The surface this minibinder covers is made of two stretches of its target, a mixed lineage kinase domain-containing protein from Phytophthora. One is largely helical and mixes greasy side chains with charged ones. The other runs from a helix into the loop that ends the chain.

Target sequence: MIPSDMDDLQVPGAGSVAETLLCIQHLCVHMDEARPACTRVATRLQNLQHELRRMSEEGHPPALESLAGYVEVFANFLQLLRKYHNKHHIFRVAEHQKMTERLKQINDQLVRVFAALDVGAPTNWDTSWQDDCRLQEQALTNSVDKSCNGLVTVT

Starting binder, 92 residues: GLPKKEAKKYVKKQAKIYAKELHKELKKELKEEGVDVEVDEEQGTNLLVLFVNRMIDKSPPKYLTKKQLEKNLELAMKHIKKIIRQIFKEAQ

Modelled complex:
């Protein structure tokens, strides 16, 4: 792969990596309870894009095999965002477990891509991720509680 | 009666039955209104479980009978239908 074309790498089911990242950033704003975790993933993809561009410009382009995983993370994350952004709260609640499981899989995939490309991961990765997940679960619980107002609990 | 942990297991099983009826009712009603939106049985099951589990958590008694749990499922089903009807009313 040509080093100067890092942003032009094609993402299956989407456009270039550059176009896909812009779309991802726009969609993350509409992820409600999952917004913190999704925004963090998007930021880390952006940092990875920057590092790959730098490596390519310095004459040390990543191995082709490592780029496949990188492109795949963009595709998988965009697919998740397209499915779950802008859903009405009741449907977000209904699909929360599945969405959360997929998001955790994407986070795990991103860790592997950082490792495969020998890009240093932030030392606070796990702590930040756990905090984001905690906020997501708290926001969901609050949303369910609000939706349950008016339901009489039998005593 | 059942302790709350076992009550939640019972609810998860029974919610699948209630979700089938919820799916049928909503599909018929929304089709008649000309709205092509599907609430599938899995989504309905997840909603019923979440709402009733929350009702169980807030319940003062430590033990709940199956009859009380079935009543909670009926109340949650009515509540979910109201929310969904309101969403599509506002979308028109």
């Amino acid at each position: 792969m040509i080093p100067s074309d890092m942003d032009d790498l094609q993402v299956p089911g989407a456009g270039s990596v550059a176009e896909t990242l812009l779309c991802i950033q726009h969609l993350c704003v509409h992820m409600d309870e999952a917004r913190p975790a999704c925004t963090r993933v998007a930021t880390r993809l952006q940092n990875l894009q920057h590092e790959l561009r730098r490596m390519s410009e310095e004459g040390h382009p990543p191995a082709l095999e490592s780029l496949a995983g990188y492109v795949e993370v963009f595709a998988n994350f965009l697919q998740l965002l397209r499915k779950y952004h802008n859903k009405h709260h009741i449907f977000r609640v209904a699909e929360h477990q599945k969405m959360t499981e997929r998001l955790k899989q994407i986070n795990d995939q991103l860790v592997r891509v950082f490792a495969a490309l020998d890009v240093g991961a932030p030392t606070n990765w796990d702590t930040s991720w756990q905090d984001d997940c905690r906020l997501q679960e708290q926001a969901l619980t609050n949303s369910v509680d609000k939706s349950c107002n008016g339901l009489v609990t039998v005593t | 009666g059942l302790p709350k942990k076992e009550a939640k297991k019972y609810v998860k099983k029974q919610a699948k039955i209630y979700a089938k009826e919820l799916h049928k009712e909503l599909k018929k009603e929304l089709k008649e209104e000309g709205v092509d939106v599907e609430v599938d049985e899995e989504q309905g099951t997840n909603l019923l479980v979440l709402f009733v589990n929350r009702m169980i958590d807030k319940s003062p008694p430590k033990y709940l009978t199956k009859k009380q749990l079935e009543k909670n499922l009926e109340l949650a089903m009515k509540h979910i239908k109201k929310i969904i009807r309101q969403i599509f009313k506002e979308a028109q």

All structures and effects described here come from computation, not from experiment. Each candidate is built on and compared with the template, the best design so far. Residues belong to the binder unless assigned to the target.

What does p.Phe51Met + p.Ile83His + p.Ile84Gly do? Phe51, in helix 2, rests on target Ile90, Val144, Ser147 and Cys148. In helix 3, Ile83 also meets target Ile90, and Ile84 grazes it.

Prediction: The candidate is expected to bind far worse, and it has no reliable placement on the target. A polar histidine and a helix-loosening glycine may undermine the greasy cover over target Ile90, though no change is tested alone.

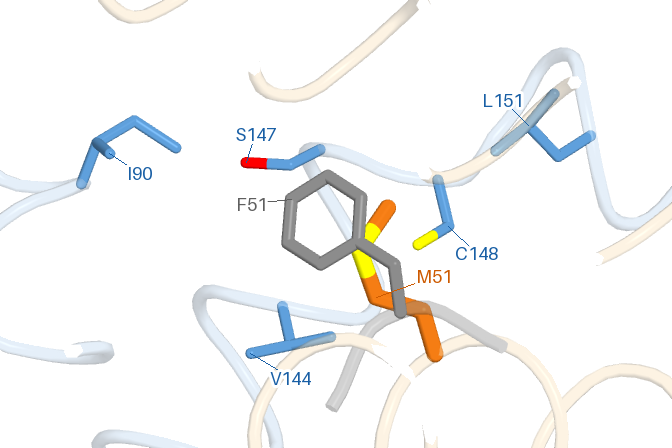
The p.Phe51Met change, old side chain gray and new orange, with target Ile90, Val144, Ser147, Cys148 and Leu151 in blue. Only one of the repeated predictions is pictured each time, with dashes for its possible hydrogen bonds; the text goes by what most predictions agree on, which may be fewer bonds.

How does p.His79Phe + p.Ile83Tyr fare? His79, in helix 3, hydrogen-bonds to the backbone of target Ser147 and leans on target Leu151. Ile83 sits against target Ile90.

Prediction: Modelled binding is reduced, and the docking is uncertain. Phenylalanine cannot make histidine's hydrogen bond, and tyrosine may be too bulky for its slot.

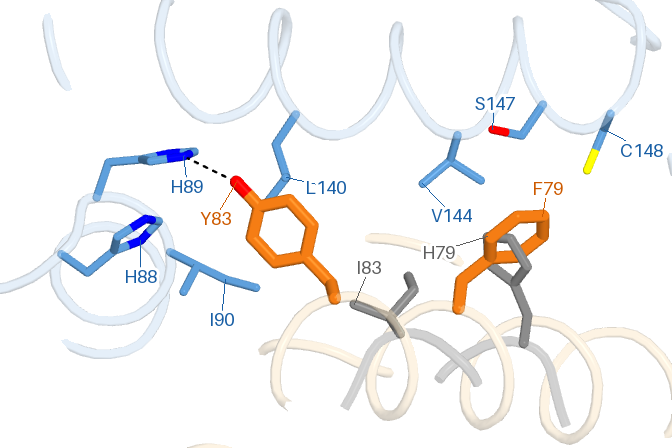
The p.His79Phe + p.Ile83Tyr changes near target Ile90, Val144, Ser147 and Cys148.

What about p.Gln43Ile + p.Leu47Asp + p.Phe88Leu? In helix 2, Gln43 lies on target Ala94 and Glu95, hydrogen-bonding to the latter, while Leu47 covers target Ile90, Val93 and Ala94. Phe88, in helix 3, has no lasting target contact.

Prediction: These changes are expected to hurt badly, and no convincing complex emerges. Asp47 is the natural suspect, since burying a charge against nonpolar side chains is costly.

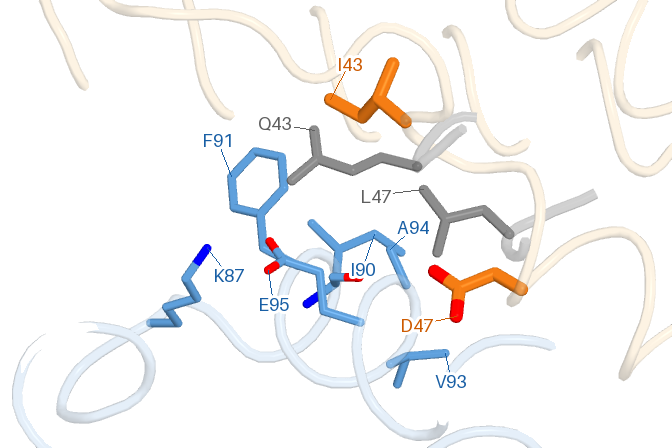
The p.Gln43Ile + p.Leu47Asp changes, overlaid on the template's pose, with target Ile90, Val93, Ala94 and Glu95.

What follows from p.Lys71Asn + p.Asn72Asp + p.Ala76Asp, all in helix 3? Lys71 lies against target Val154, Asn72 brushes the same residue, and Ala76 just reaches target Leu151.

Prediction: Computed binding is greatly reduced, with no dependable pose. The new carboxylates may be poor neighbours for the nonpolar side chains of the target's terminal loop.

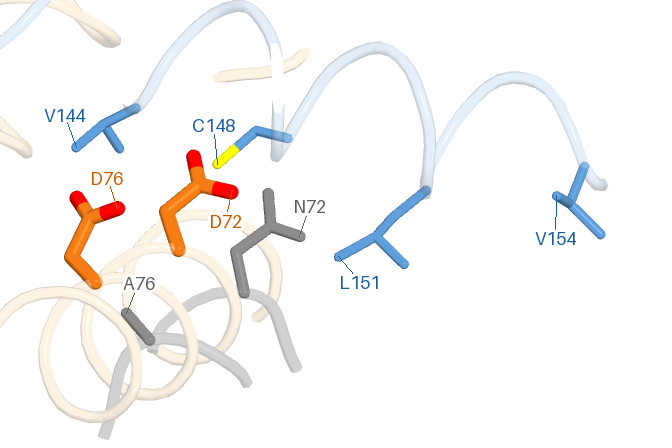
The p.Asn72Asp + p.Ala76Asp changes beside target Val144, Cys148, Leu151 and Val154.

What is the effect of p.Ala19Gly + p.Pro60Asp? Ala19, in helix 1, makes no regular contact with the target, and the loop residue Pro60 skims target Thr155.

Prediction: Modelled binding is essentially unchanged, so the starting design remains the template. Neither new residue keeps a contact with the target, suggesting that the proline's light touch matters little.

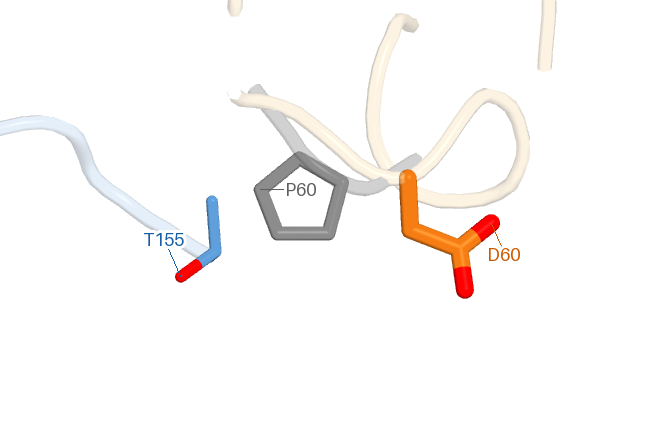
The p.Pro60Asp change with target Thr155.

How does p.Glu42Ser + p.Ile84Thr compare? Glu42, in helix 2, forms a salt bridge with target Lys98, and Ile84 sits at the edge of target Ile90.

Prediction: This candidate is predicted to bind worse, and its position is unresolved. Serine has no charge to pair with the lysine, which may explain the decline, though the more polar Thr84 could contribute.

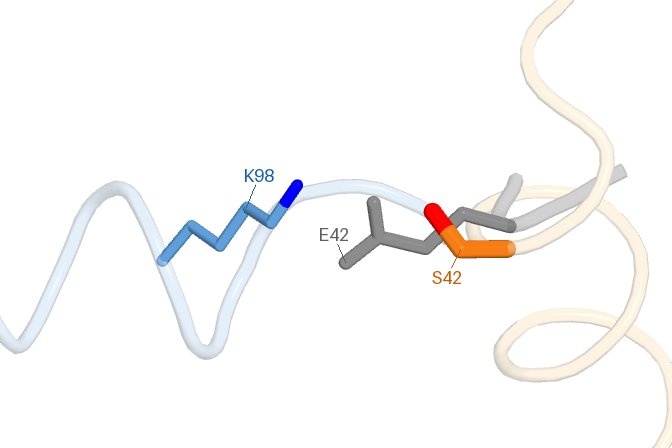
The p.Glu42Ser change, overlaid on the template's pose, with target Lys98.

And p.Ile84Val alone? It shortens the side chain that grazes target Ile90.

Prediction: Computed binding stays about the same, and the change is not kept. Val84 has no persistent target contact, Val39 leaves target Phe91, and Arg54 leaves target Val144. This template seems able to spare those contacts.

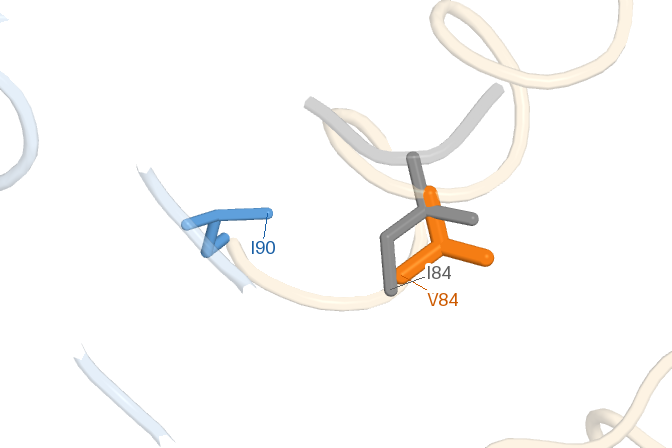
The p.Ile84Val change with target Ile90.

What happens with p.Arg54Asn? Arg54, in helix 2, stretches over target Val144 and Cys148 and forms a salt bridge with target Asp145.

Prediction: The candidate is expected to bind about as well as the template, which stays. Asn54 keeps the packing and hydrogen-bonds to target Asp145, while Gln68 picks up target Thr155. A neutral polar partner can apparently stand in for the charge.

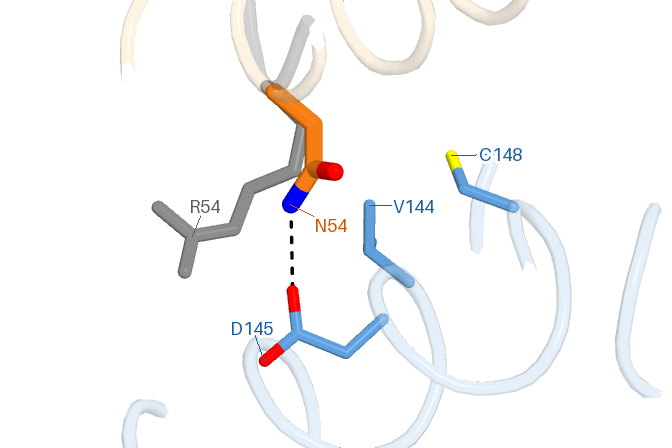
The p.Arg54Asn change facing target Val144, Asp145 and Cys148.

Where does p.Leu47Ala + p.Leu75Ser + p.Ile83Val lead? Leu47 covers target Ile90, Val93 and Ala94, and Ile83 shares target Ile90. Leu75, in helix 3, lightly touches target Leu151 and Val152.

Prediction: Modelled binding is sharply reduced, leaving no trustworthy arrangement. Each change shrinks a hydrophobic side chain, probably opening gaps around target Ile90 and perhaps inside the binder.

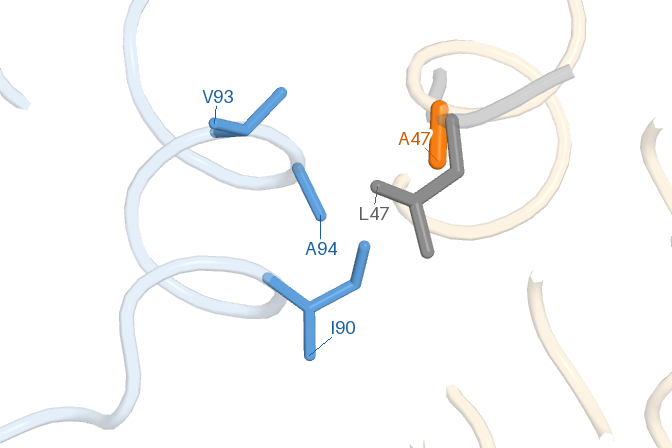
The p.Leu47Ala change, overlaid on the template's pose, with target Ile90, Val93 and Ala94.

What comes of p.Gln43Met + p.Leu50Phe + p.Pro61Asp? Gln43 meets target Ala94 and Glu95, Leu50 in helix 2 touches target Val93, and the loop residue Pro61 rests on target Thr155.

Prediction: Computed binding is about unchanged, and the template stands. Met43 keeps its packing without the hydrogen bond, Phe50 adds target Leu140, Thr141 and Val144, and Asp61 stays on target Thr155. Gln68 and His79 gain hydrogen bonds, while Val39 loses target Phe91. Gains and losses may cancel.

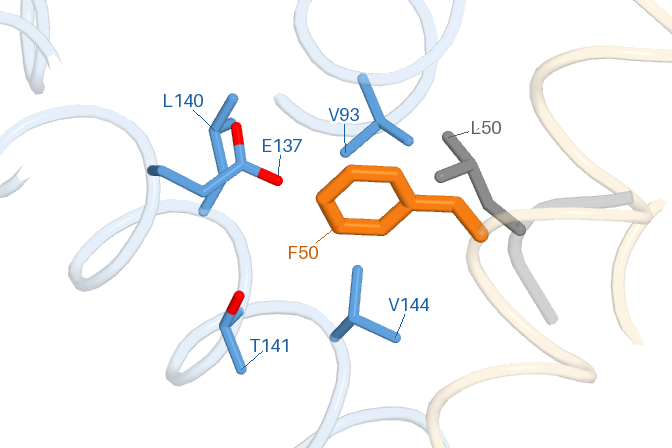
The p.Leu50Phe change among target Val93, Leu140, Thr141 and Val144.

What does p.Gln43Glu + p.Phe51Leu + p.Ile87Tyr do? Gln43 hydrogen-bonds to target Glu95, Phe51 spans target Ile90, Val144, Ser147 and Cys148, and Ile87 in helix 3 touches target His88.

Prediction: This candidate is predicted to bind far better and becomes the template. Glu43 forms a salt bridge with target Lys98, despite the like charge of target Glu95 nearby. Leu51 retains only target Ser147 and Cys148, while Tyr87 covers target His88 and Phe91. Ile84 and Phe88 also close on target Phe91, and His79 gains a hydrogen bond to the backbone of target Asn149. Enclosing the target's aromatic ring plausibly helps, but no single change can take the credit.

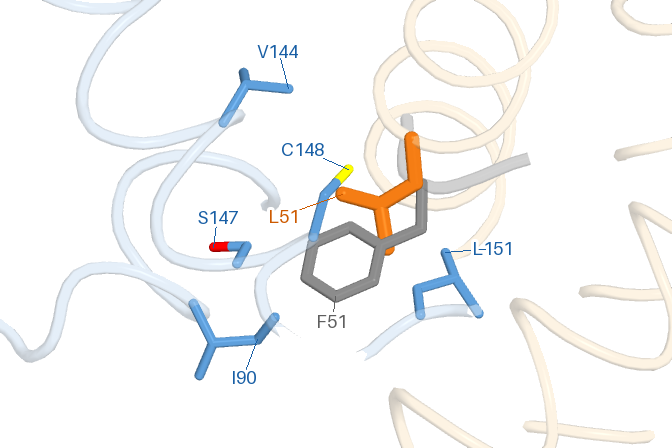
The p.Phe51Leu change with target Ile90, Val144, Ser147, Cys148 and Leu151.

How does p.Asn72Gln fare? In the new template, Asn72 hydrogen-bonds to target Thr153 and to the backbone of target Val154.

Prediction: The change is expected to hurt greatly, and the binder cannot be placed with confidence. Glutamine carries the same amide one carbon farther out, so these hydrogen bonds probably depend on exact reach.

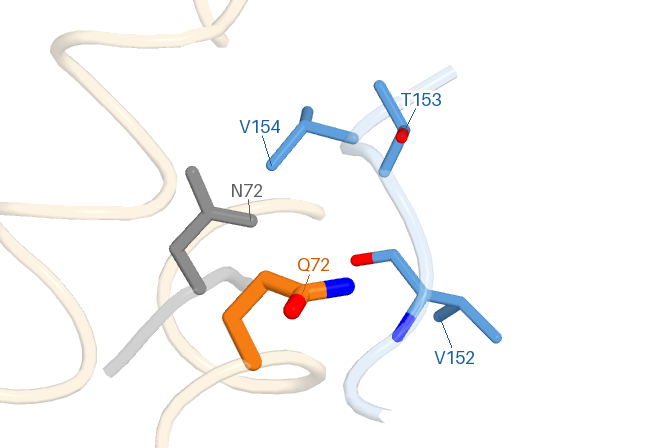
The p.Asn72Gln change beside target Val152, Thr153 and Val154.

What about p.Glu43Val + p.Arg54Lys? Glu43 lies along target Ala94 and Glu95 and pairs with target Lys98. Arg54 crosses target Val144 and Cys148 and pairs with target Asp145.

Prediction: Modelled binding is much reduced, with no clear docking. Valine removes a charge and suits helices poorly. Since position 54 accepts asparagine in the starting design, Val43 is the likelier cause, although lysine is not cleared.

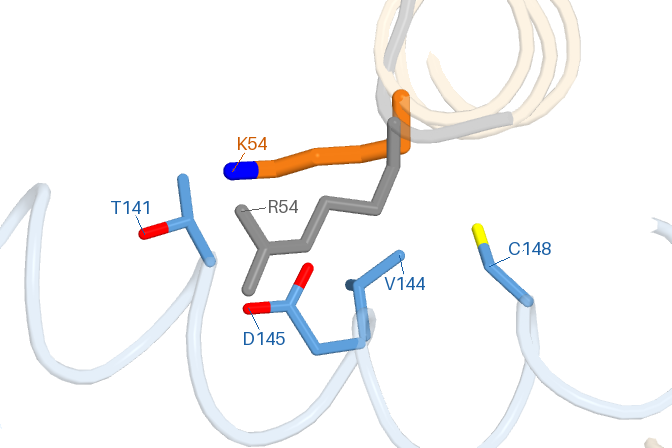
The p.Arg54Lys change near target Thr141, Val144, Asp145 and Cys148.

What is the effect of p.Gln68Phe + p.Tyr87Trp? Gln68, in helix 3, brushes target Val154 and Thr155, and Tyr87 sits on target His88 and Phe91.

Prediction: The pair is expected to hurt severely, and the pose becomes doubtful. Tryptophan may not fit where tyrosine does, or phenylalanine may disturb the approach to the target's terminal loop.

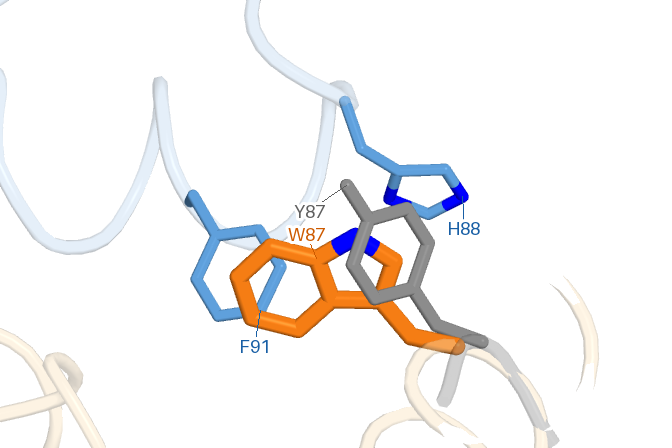
The p.Tyr87Trp change, overlaid on the template's pose, with target His88 and Phe91.

What happens with p.Thr45Ala + p.Asn72Tyr + p.His79Lys? Thr45, in helix 2, has no stable target contact. Asn72 hydrogen-bonds to target Thr153 and Val154, while His79 bonds to the backbone of target Ser147 and Asn149 and leans on target Leu151.

Prediction: The candidate is predicted to bind far worse, and it shifts on the target. Ala45 still makes no lasting contact, Tyr72 rests on target Val152, and Lys79 only grazes target Leu151. Leu51, Arg54 and Met55 lose some packing, though Arg54 gains target Thr141. Losing the hydrogen bonds at positions 72 and 79 is the likely cause.

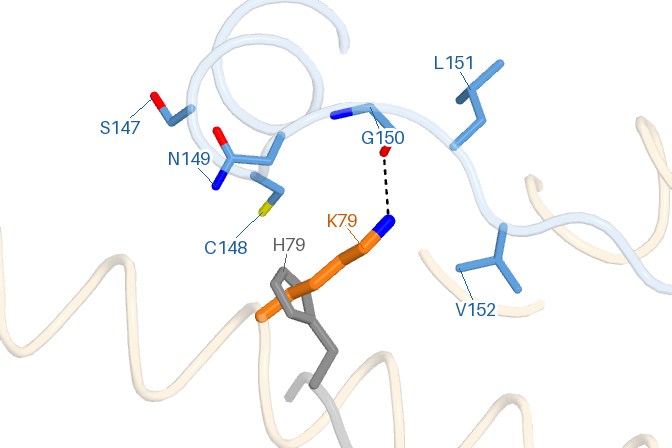
The p.His79Lys change alongside target Ser147 through Val152.

And p.Ala19Gly by itself? Ala19 in helix 1 has no regular target contact in this template either.

Prediction: Computed binding is improved, making this the template. Gly19 stays off the target, Ile84 gains packing on target Ile90, and the salt bridges from Glu43 to target Lys98 and from Lys58 to target Asp145 disappear. These contacts do not readily explain the gain. The same change is neutral alongside p.Pro60Asp in the starting design, so context appears to matter.

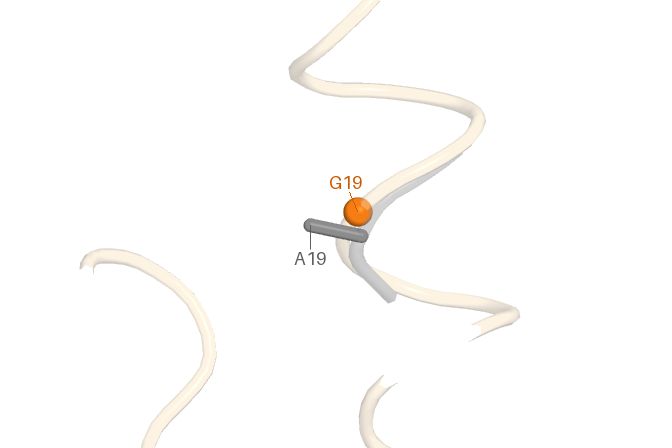
The p.Ala19Gly change, with no target residue near enough to draw.

How does p.Gly44Ser + p.Leu64Phe compare? Gly44, in helix 2, has no sustained target contact, and the loop residue Leu64 skims target Val154.

Prediction: The changes are expected to help, and both enter the template. Ser44 makes no regular target contact, while Phe64 lightly brushes target Thr153, Val154 and Thr155. Serine may steady the helix, or the ring may shelter the target's loop, but such faint contacts leave the reason open.

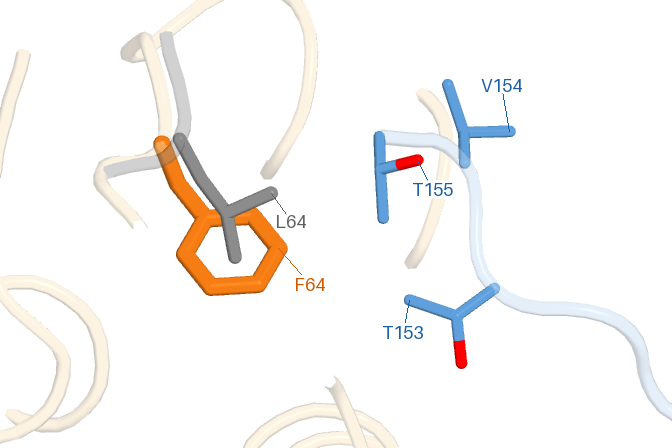
The p.Leu64Phe change near target Thr153, Val154 and Thr155.

What follows from p.Lys62His + p.Asn72Asp + p.Ala76Leu? Lys62, in a loop, has no consistent target contact. Asn72 lies against target Val154 and hydrogen-bonds to its backbone, and Ala76 just reaches target Leu151.

Prediction: Modelled binding is greatly reduced, with no credible placement. Aspartate has asparagine's length but cannot donate a side-chain hydrogen bond, and Leu76 may crowd the target's loop.

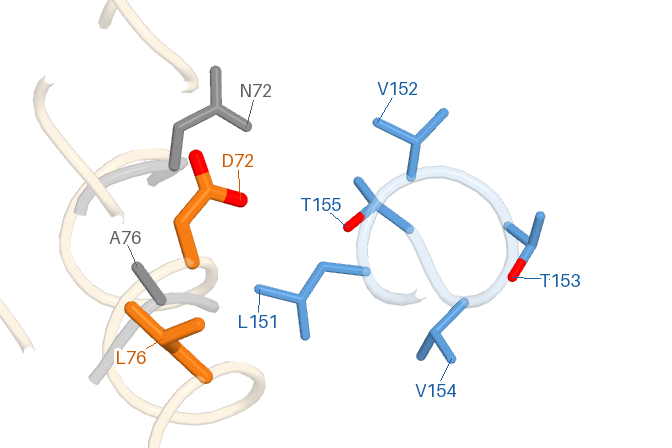
The p.Asn72Asp + p.Ala76Leu changes beside target Leu151 through Thr155.

The best design overall carries p.Ala19Gly + p.Gln43Glu + p.Gly44Ser + p.Phe51Leu + p.Leu64Phe + p.Ile87Tyr. It is predicted to bind far better than the start, with a confidently modelled interface.

Final sequence: GLPKKEAKKYVKKQAKIYGKELHKELKKELKEEGVDVEVDEEESTNLLVLLVNRMIDKSPPKYFTKKQLEKNLELAMKHIKKIIRQYFKEAQ

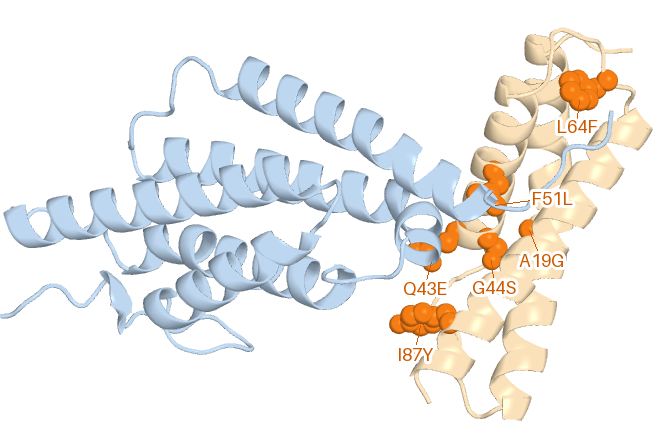
The whole final complex, target pale blue and binder pale orange, with side chains that differ from the start as orange spheres.

What does this target want from a binder? The predictions favor a hydrophobic centre, with Leu47, Leu50 and Ile83 over the patch formed by target Ile90, Val93 and Ala94, and with Ile84, Tyr87 and Phe88 around target Phe91. Tyr87 is favored as part of a set with Glu43 and Leu51. They also favor acidic side chains at positions 42 and 43 near target Lys98, and precisely placed hydrogen bonds from Asn72 and His79 to the target's backbone. Position 54 suits a polar partner for target Asp145, with arginine and asparagine comparable in the starting design. Gly19 and the pairing of Ser44 with Phe64 are expected to help for less evident reasons.

The predictions argue against replacing Asn72, even with glutamine. With less certainty, because the changes come in groups, they also disfavor shrinking or charging Leu47, replacing His79 or Ile83, putting charge or bulk at position 76, removing the acids facing target Lys98, and enlarging Tyr87 to tryptophan.